Biochemist: The target is the dimerisation and phosphoacceptor domain-containing protein of a signal transduction histidine kinase from Alienimonas, possibly just one domain of it. The binder is a nanobody.

Target sequence: MSLPPASPDPDRLRQLGHDVKTYLGIVTMGLELLPALRDDPAQFDAMLAEIRSEGIAPLRELVAELAGDAAA

Starting nanobody: QVQLVESGGGLVQAGGSLRLSCAASGFISEFSYTHWYRQAPGKEREWVAAISYDGRSTHYADSVKGRFTISRDNAKNTVYLQMNSLKPEDTAVYYCNVAELNEDLTVEHYWGQGTQVTVSA

The predicted pose of the binder on its target:
Amino acid sequence: MSLPPASPDPDRLRQLGHDVKTYLGIVTMGLELLPALRDDPAQFDAMLAEIRSEGIAPLRELVAELAGDAAA
Amino acid sequence: QVQLVESGGGLVQAGGSLRLSCAASGFISEFSYTHWYRQAPGKEREWVAAISYDGRSTHYADSVKGRFTISRDNAKNTVYLQMNSLKPEDTAVYYCNVAELNEDLTVEHYWGQGTQVTVSA
């Protein structure tokens, strides 16, 4: 993605906002659940993996795209 | 503002089944999570199950895995807990909880009043 144009696609902006909230929601809600799973190591590890793969990793990729576009 | 009403509780014999419902009034966002908790007399409230808004992420306490199934019908704004192979130790008041993600990324919790489940030996 290049630098955002002067009038970026409104659908892209809405999708970006929803994606950020989705990934942050997954991280936030997953972290709230972890204490309930502390005595079940398999589920605890599975929830932690889900937080990483479905929340943190997509957020990191999105941030990298935005930072790479700004650097360019 | 969200109000939650649980229903479907009752008295059953061990080995029986019940289906609990949590009907929400008001808006529940796609960023929410819904939980079931339960509290037996003289015990601390314990978490039972959780489901994401789109239904793709589900989690269960070890004590209920394989016996309970959480599901949702977003057209009816309702979350369900199917409870099979019930045991006397499942006797408790069951509470629905919706965790909403606010715009400032804090979490707000809404609770229902609870529904009694009693499992006789």

Where does it sit?

Structural biologist: On a mostly helical surface, with a hydrophobic stretch including the target's L24, M29, L33, L37 and M47, and charged residues such as K21, E32, D40 and E50. All three CDRs and part of the framework make contact. Numbering is sequential along each chain, with no antibody scheme. The structures are modelled, so every binding effect is a prediction rather than a measurement.

Biochemist: Does the S57K/L101F variant gain or lose affinity against the start?

Structural biologist: Neither, by prediction. In CDR2, S57 only grazes the target's E50, whereas K57 forms salt bridges with E50 and E54. In CDR3, F101 extends the leucine's packing on T28 to L24, G25 and M29. The added contacts bring no clear benefit, so the start remains the best design so far.

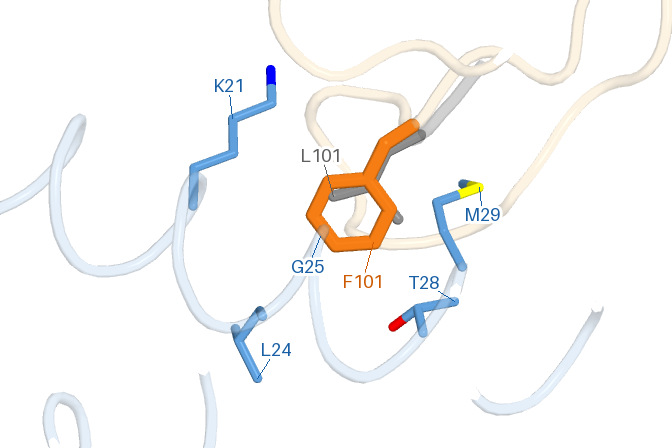
L101F beside target K21, L24, G25, T28 and M29, with the old side chain gray, the new one orange and target residues blue. The close-ups each come from a single predicted structure, whose polar contacts are dashed; a bond that most other predictions lack is treated as absent in the text.

Biochemist: What does F31L/L105I do to affinity?

Structural biologist: Predicted affinity holds steady, and neither substitution is kept. In CDR1, leucine retains F31's contact with the target's T22 but loses K21, which I105 in CDR3 picks up alongside L24. The binder's E30 loses its hydrogen bond to H18 while H59 and L101 pack more widely, perhaps an even trade.

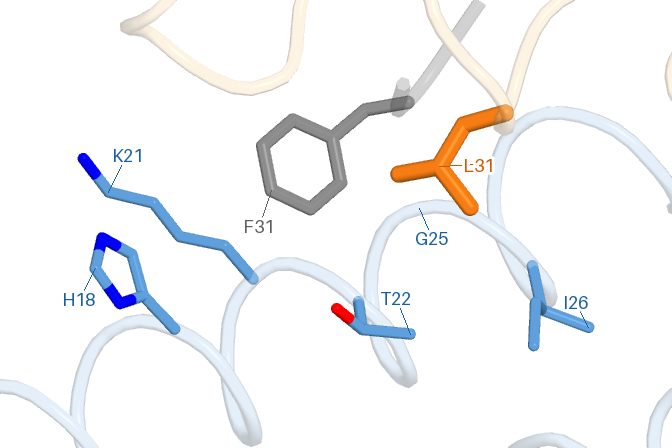
F31L with target H18, K21, T22, G25 and I26.

Biochemist: Does S57D/E103L make the binder stick better?

Structural biologist: No, predicted binding is worse, and the pose is too uncertain to read contacts from. Leucine cannot make E103's salt bridge from CDR3 to the target's K21, and aspartate would put a negative charge near E50. Either could be responsible.

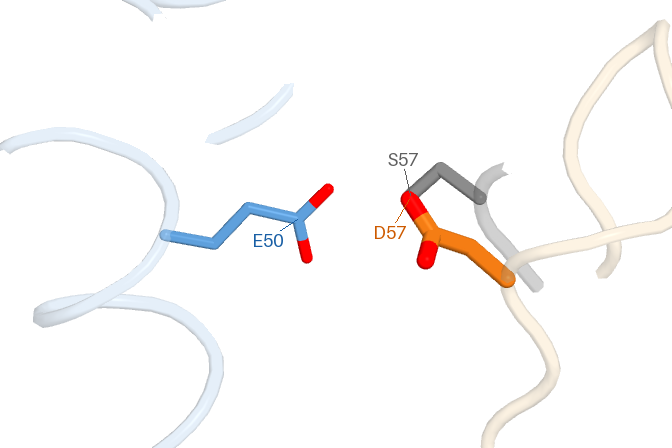
S57D with target E50.

Biochemist: Does the H109D variant hold on more tightly?

Structural biologist: Seemingly not; its predicted grip loosens, with no reliable pose. H109 in CDR3 hydrogen-bonds to the target's E32, and aspartate would probably replace that bond with repulsion between two acids.

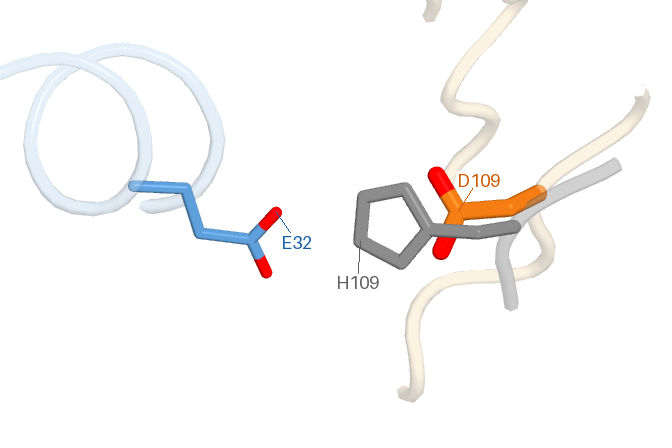
H109D with target E32.

Biochemist: Does F31L/S57I gain or lose affinity?

Structural biologist: It is predicted to lose affinity, and again its placement is uncertain. F31L was tolerated alongside L105I, so suspicion falls on a greasy isoleucine beside the target's E50, though nothing isolates it.

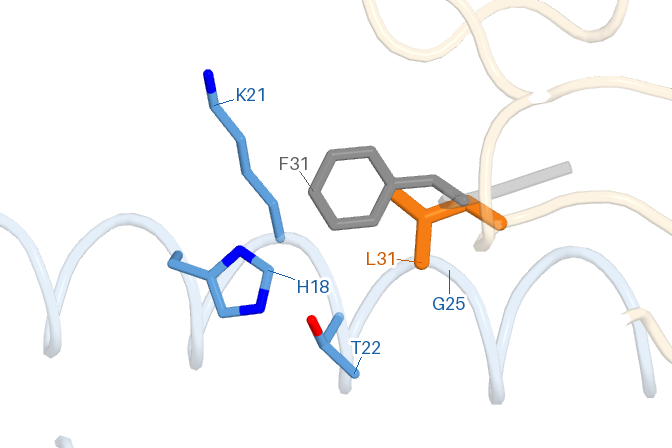
F31L with target H18, K21, T22 and G25.

Biochemist: What is the effect of A50P/L105F?

Structural biologist: Nothing meaningful in the prediction, so we stay with the start. Proline in CDR2 packs on the target's L33, which alanine only brushes, and F105 adds K21 to the existing L24 contact. Meanwhile the binder's A99 slips off M29.

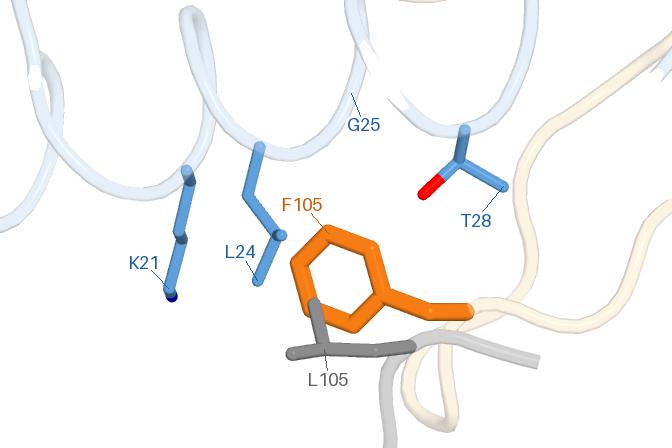
L105F with target K21, L24, G25 and T28.

Biochemist: Does F31S/E103D improve binding?

Structural biologist: Yes, the predicted improvement is large, and this becomes the best design so far. F31 lay against the target's K21 and T22, whereas S31 nestles against T22, G25 and I26. D103 keeps the K21 salt bridge with a shorter side chain. Elsewhere, the binder's Y33 gains a hydrogen bond to E50, A50 packs on L33 and H59 on L37, although A99 and V107 lose some packing. Glycine leaves a shallow spot on a helix, and a small serine may let CDR1 settle closer there, but the two substitutions share the credit.

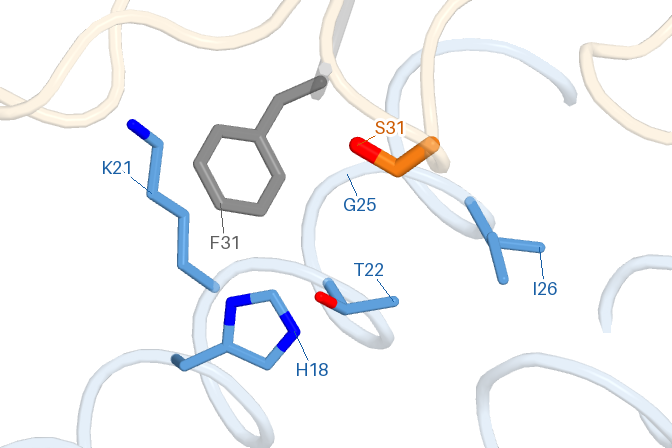
F31S with target H18, K21, T22, G25 and I26.

Biochemist: Building on that, does R56N/L101N grip more tightly?

Structural biologist: Seemingly not; the modelled grip weakens. Position 56 in CDR2 makes no lasting contact either way. L101 now covers the target's L24, G25 and T28, while asparagine reaches only G25, hydrogen-bonding to its backbone. That bond probably doesn't repay the lost hydrophobic packing.

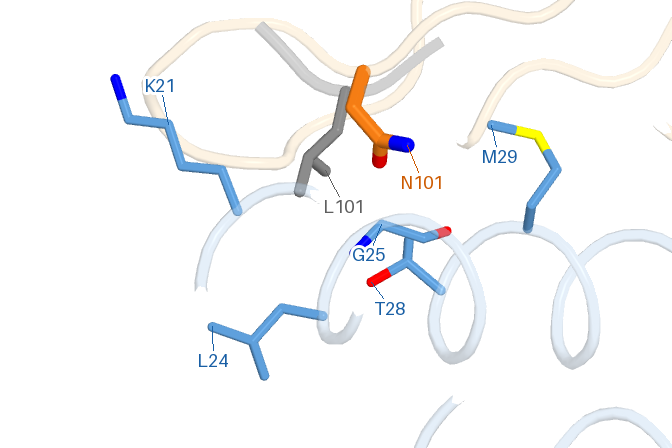
L101N with target K21, L24, G25, T28 and M29.

Biochemist: Is affinity gained or lost with A99R/N102F?

Structural biologist: Predicted affinity drops sharply. In CDR3, R99 forms a salt bridge with the target's E32, which alanine hardly reaches, and position 102 stays at the edge of K21. But H109 loses its bond to E32, and L101 leaves T28. The new bridge may come at the expense of the loop's fit.

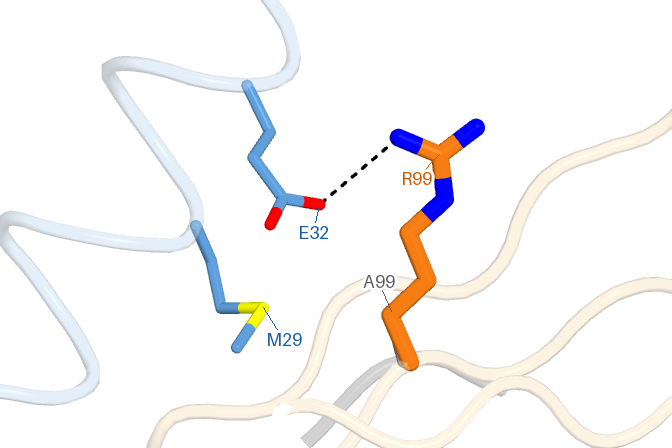
A99R with target M29 and E32.

Biochemist: What does S31L/N102G do?

Structural biologist: It greatly lowers predicted affinity. Leucine only skims the helix where serine packed on the target's T22, G25 and I26, and G102 gives up a marginal touch on K21. Despite some gains elsewhere, the binder's Y33 and S57 both lose hydrogen bonds to E50, and A50 leaves L33. Bulk at 31 may prop the binder away.

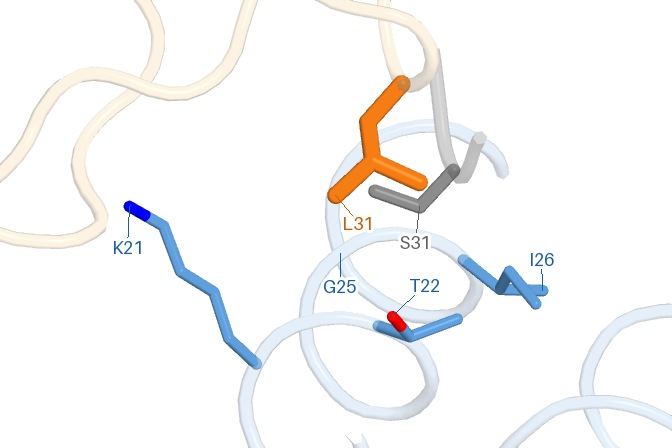
S31L with target K21, T22, G25 and I26.

Biochemist: Does E30S make it stick better?

Structural biologist: No, binding is predicted to worsen. E30 in CDR1 packs on the target's T22, and serine seems too short to maintain that contact.

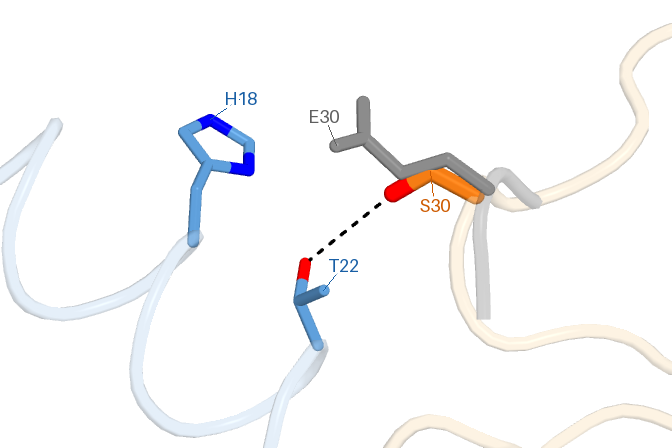
E30S with target H18 and T22.

Biochemist: Does the S31T variant hold tighter?

Structural biologist: Apparently not; its computed hold is looser. Threonine keeps the target's T22 and G25 but loses I26. With only a methyl group added, this suggests there is very little spare room here.

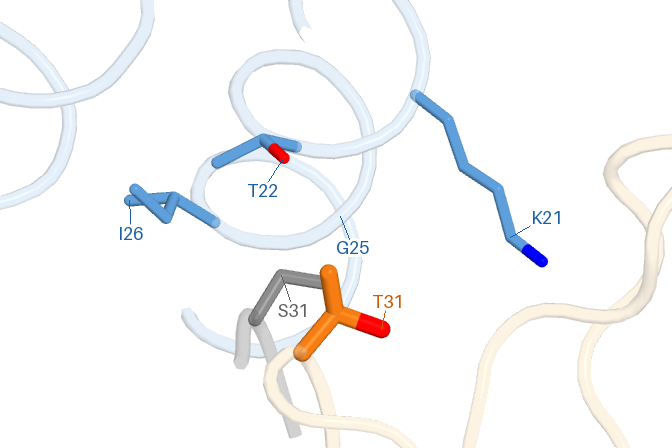
S31T with target K21, T22, G25 and I26.

Biochemist: Does E30M/S52Q gain or lose?

Structural biologist: It loses a great deal of predicted affinity. M30 gives up the packing on the target's T22, while Q52 in CDR2 remains as peripheral to E50 as serine was. Methionine is long, so glutamate's polar end may matter too, though Q52 could share the blame.

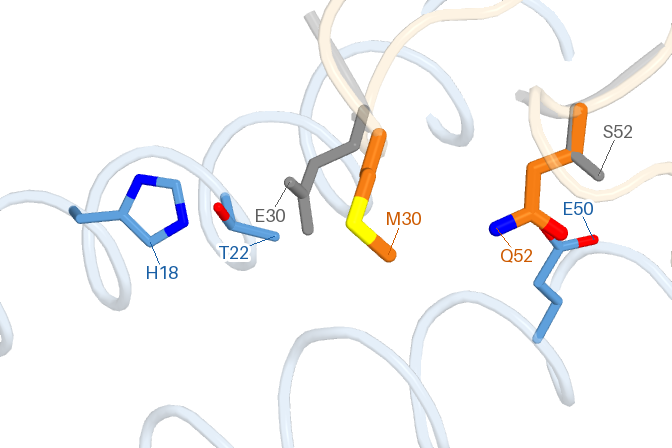
E30M/S52Q with target H18, T22 and E50.

Biochemist: How does E100Q/N102G affect affinity?

Structural biologist: It raises predicted affinity, making this the best design so far. The contacts don't explain why. In CDR3, position 100 only grazes the target's M29 before and after, and G102 has no stable contact. The binder's L105 gains packing on K21 while Y33 loses M29. Removing a negative charge or freeing the loop might help. Since N102G also appeared with S31L, it evidently guarantees nothing.

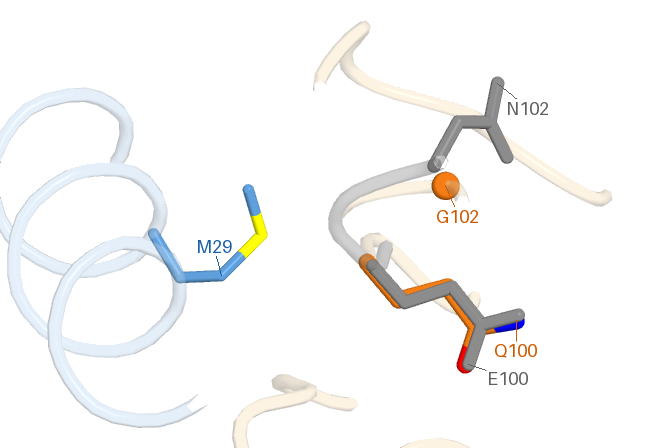
E100Q/N102G with target M29.

Biochemist: With those carried forward, does S32I/L101W bind better?

Structural biologist: No, it is predicted to bind much worse. I32 in CDR1 packs on the target's G25, I26 and M29, where serine just brushed M29. W101 adds K21 and M29 to leucine's contacts and hydrogen-bonds to the K21 backbone. Yet S31 loses G25 and I26, and Y33 trades L33 for M29. The larger side chains may crowd serine out of its place.

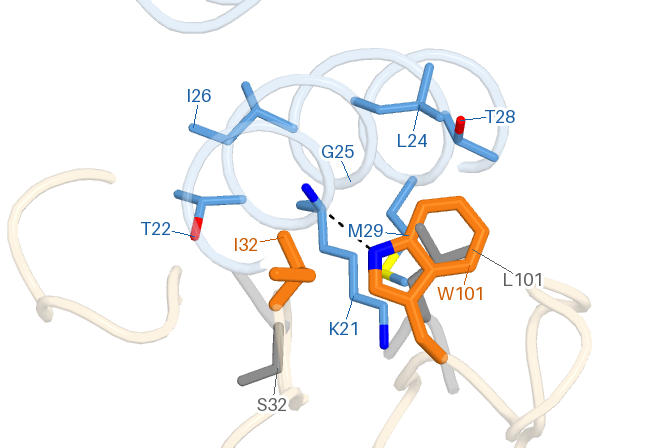
S32I/L101W with target K21, T22, L24, G25, I26, T28 and M29.

Biochemist: Does S31P/Y33W tighten the grip?

Structural biologist: Seemingly not; the predicted grip slackens. Proline keeps serine's packing and adds the target's M29. W33, also in CDR1, retains L33 and M47 and adds M29, but lacks tyrosine's hydrogen bond to E50. That loss is a plausible cause, as is proline's constraint on the backbone.

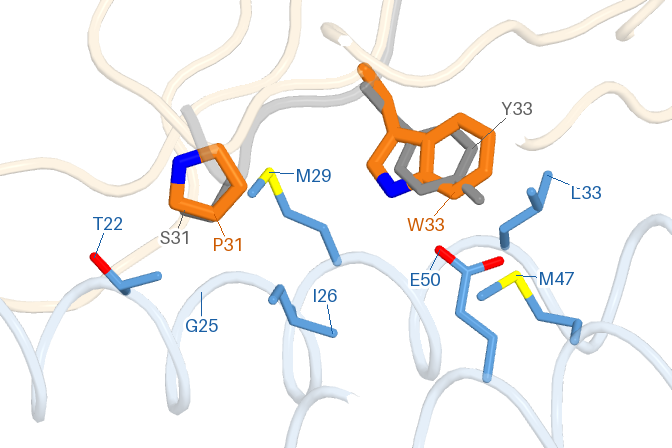
S31P/Y33W with target T22, G25, I26, M29, L33, M47 and E50.

Biochemist: Does S31L/Y33I gain affinity or lose it?

Structural biologist: The prediction is a large loss. L31 keeps only the target's G25, and I33 packs on M29 while giving up L33, M47 and E50. The damage spreads: the binder's W47 and A50 leave L33, and S57 loses its bond to E50. Both substitutions may contribute.

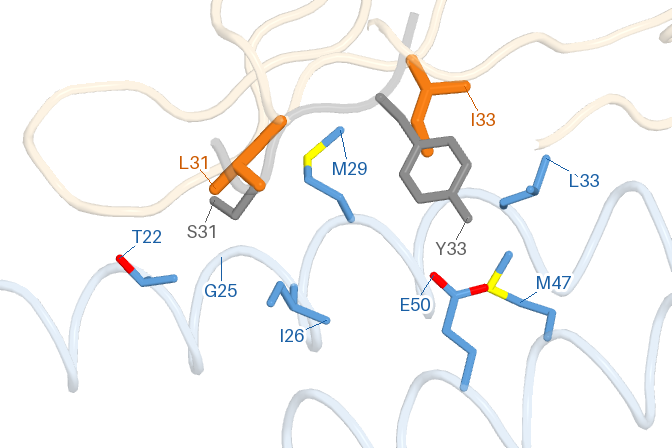
S31L/Y33I with target T22, G25, I26, M29, L33, M47 and E50.

Biochemist: What does Y33R do to affinity?

Structural biologist: It raises it in the prediction, and becomes the best design so far. Tyrosine packed on the target's L33 and M47 and hydrogen-bonded to E50. Arginine lays its long chain against M29 and M47 and forms a salt bridge with E50. It probably suits this spot because it serves both the methionines and the acid.

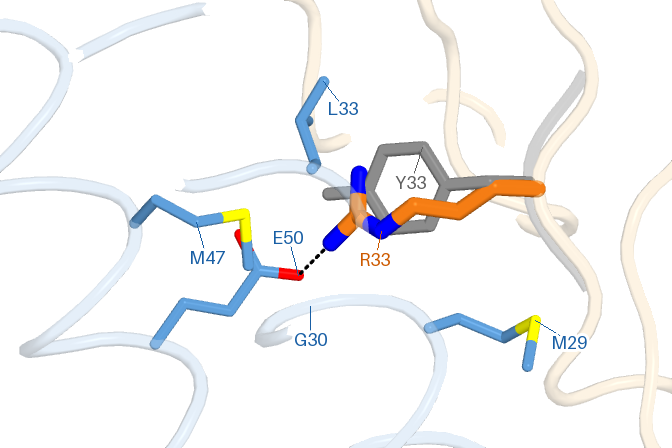
Y33R with target M29, G30, L33, M47 and E50.

Biochemist: Does A99Q improve on that?

Structural biologist: No, predicted binding stays roughly where it was, and alanine is retained. Glutamine is just as marginal to the target's M29 and E32. The binder's E30 and H109 lose hydrogen bonds to T22 and E32 without evident cost, so no such bond should be assumed essential.

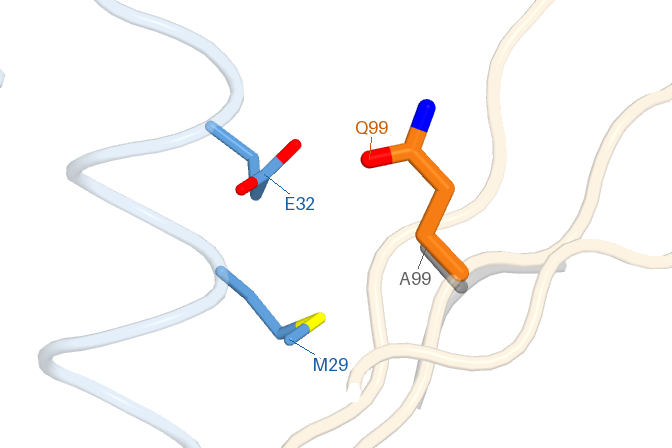
A99Q with target M29 and E32.

Biochemist: Which design is best overall?

Structural biologist: The one carrying F31S/Y33R/E100Q/N102G/E103D. It is predicted to bind far better than the start, with a confidently modelled interface.

Final sequence: QVQLVESGGGLVQAGGSLRLSCAASGFISESSRTHWYRQAPGKEREWVAAISYDGRSTHYADSVKGRFTISRDNAKNTVYLQMNSLKPEDTAVYYCNVAQLGDDLTVEHYWGQGTQVTVSA

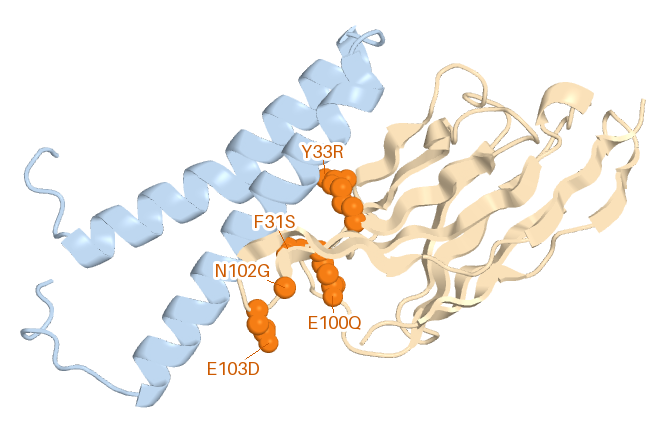
The final complex, with the target pale blue, the binder pale orange and side chains that differ from the start as orange spheres.

Biochemist: So what does this target want from a binder?

Structural biologist: In CDR1, the predictions favor glutamate at 30 against the target's H18 and T22, a small serine at 31 against T22, G25 and I26, and arginine at 33, spanning the methionines to reach E50. The binder's S57 also bonds to E50.

In CDR3, they favor hydrophobic packing from L101 on the target's L24, G25 and T28, with L105 on K21, V107 on M29 and histidine at 109 facing E32. Q100, G102 and D103 belong to favored pairs, but none makes a firm contact in the final model.

The binder's W47, A50 and H59 cover the patch around the target's L33, while the Y60 backbone bonds to Q43 and K65 pairs with D40. Of these, only A50 was varied.

The predictions argue against enlarging S31, shortening E30 or placing an acid opposite E32 and, less certainly, against an acid near E50 or a polar residue at 101. Extra contacts alone are a poor guide, because bulky additions that displace their neighbours tend to lower predicted affinity.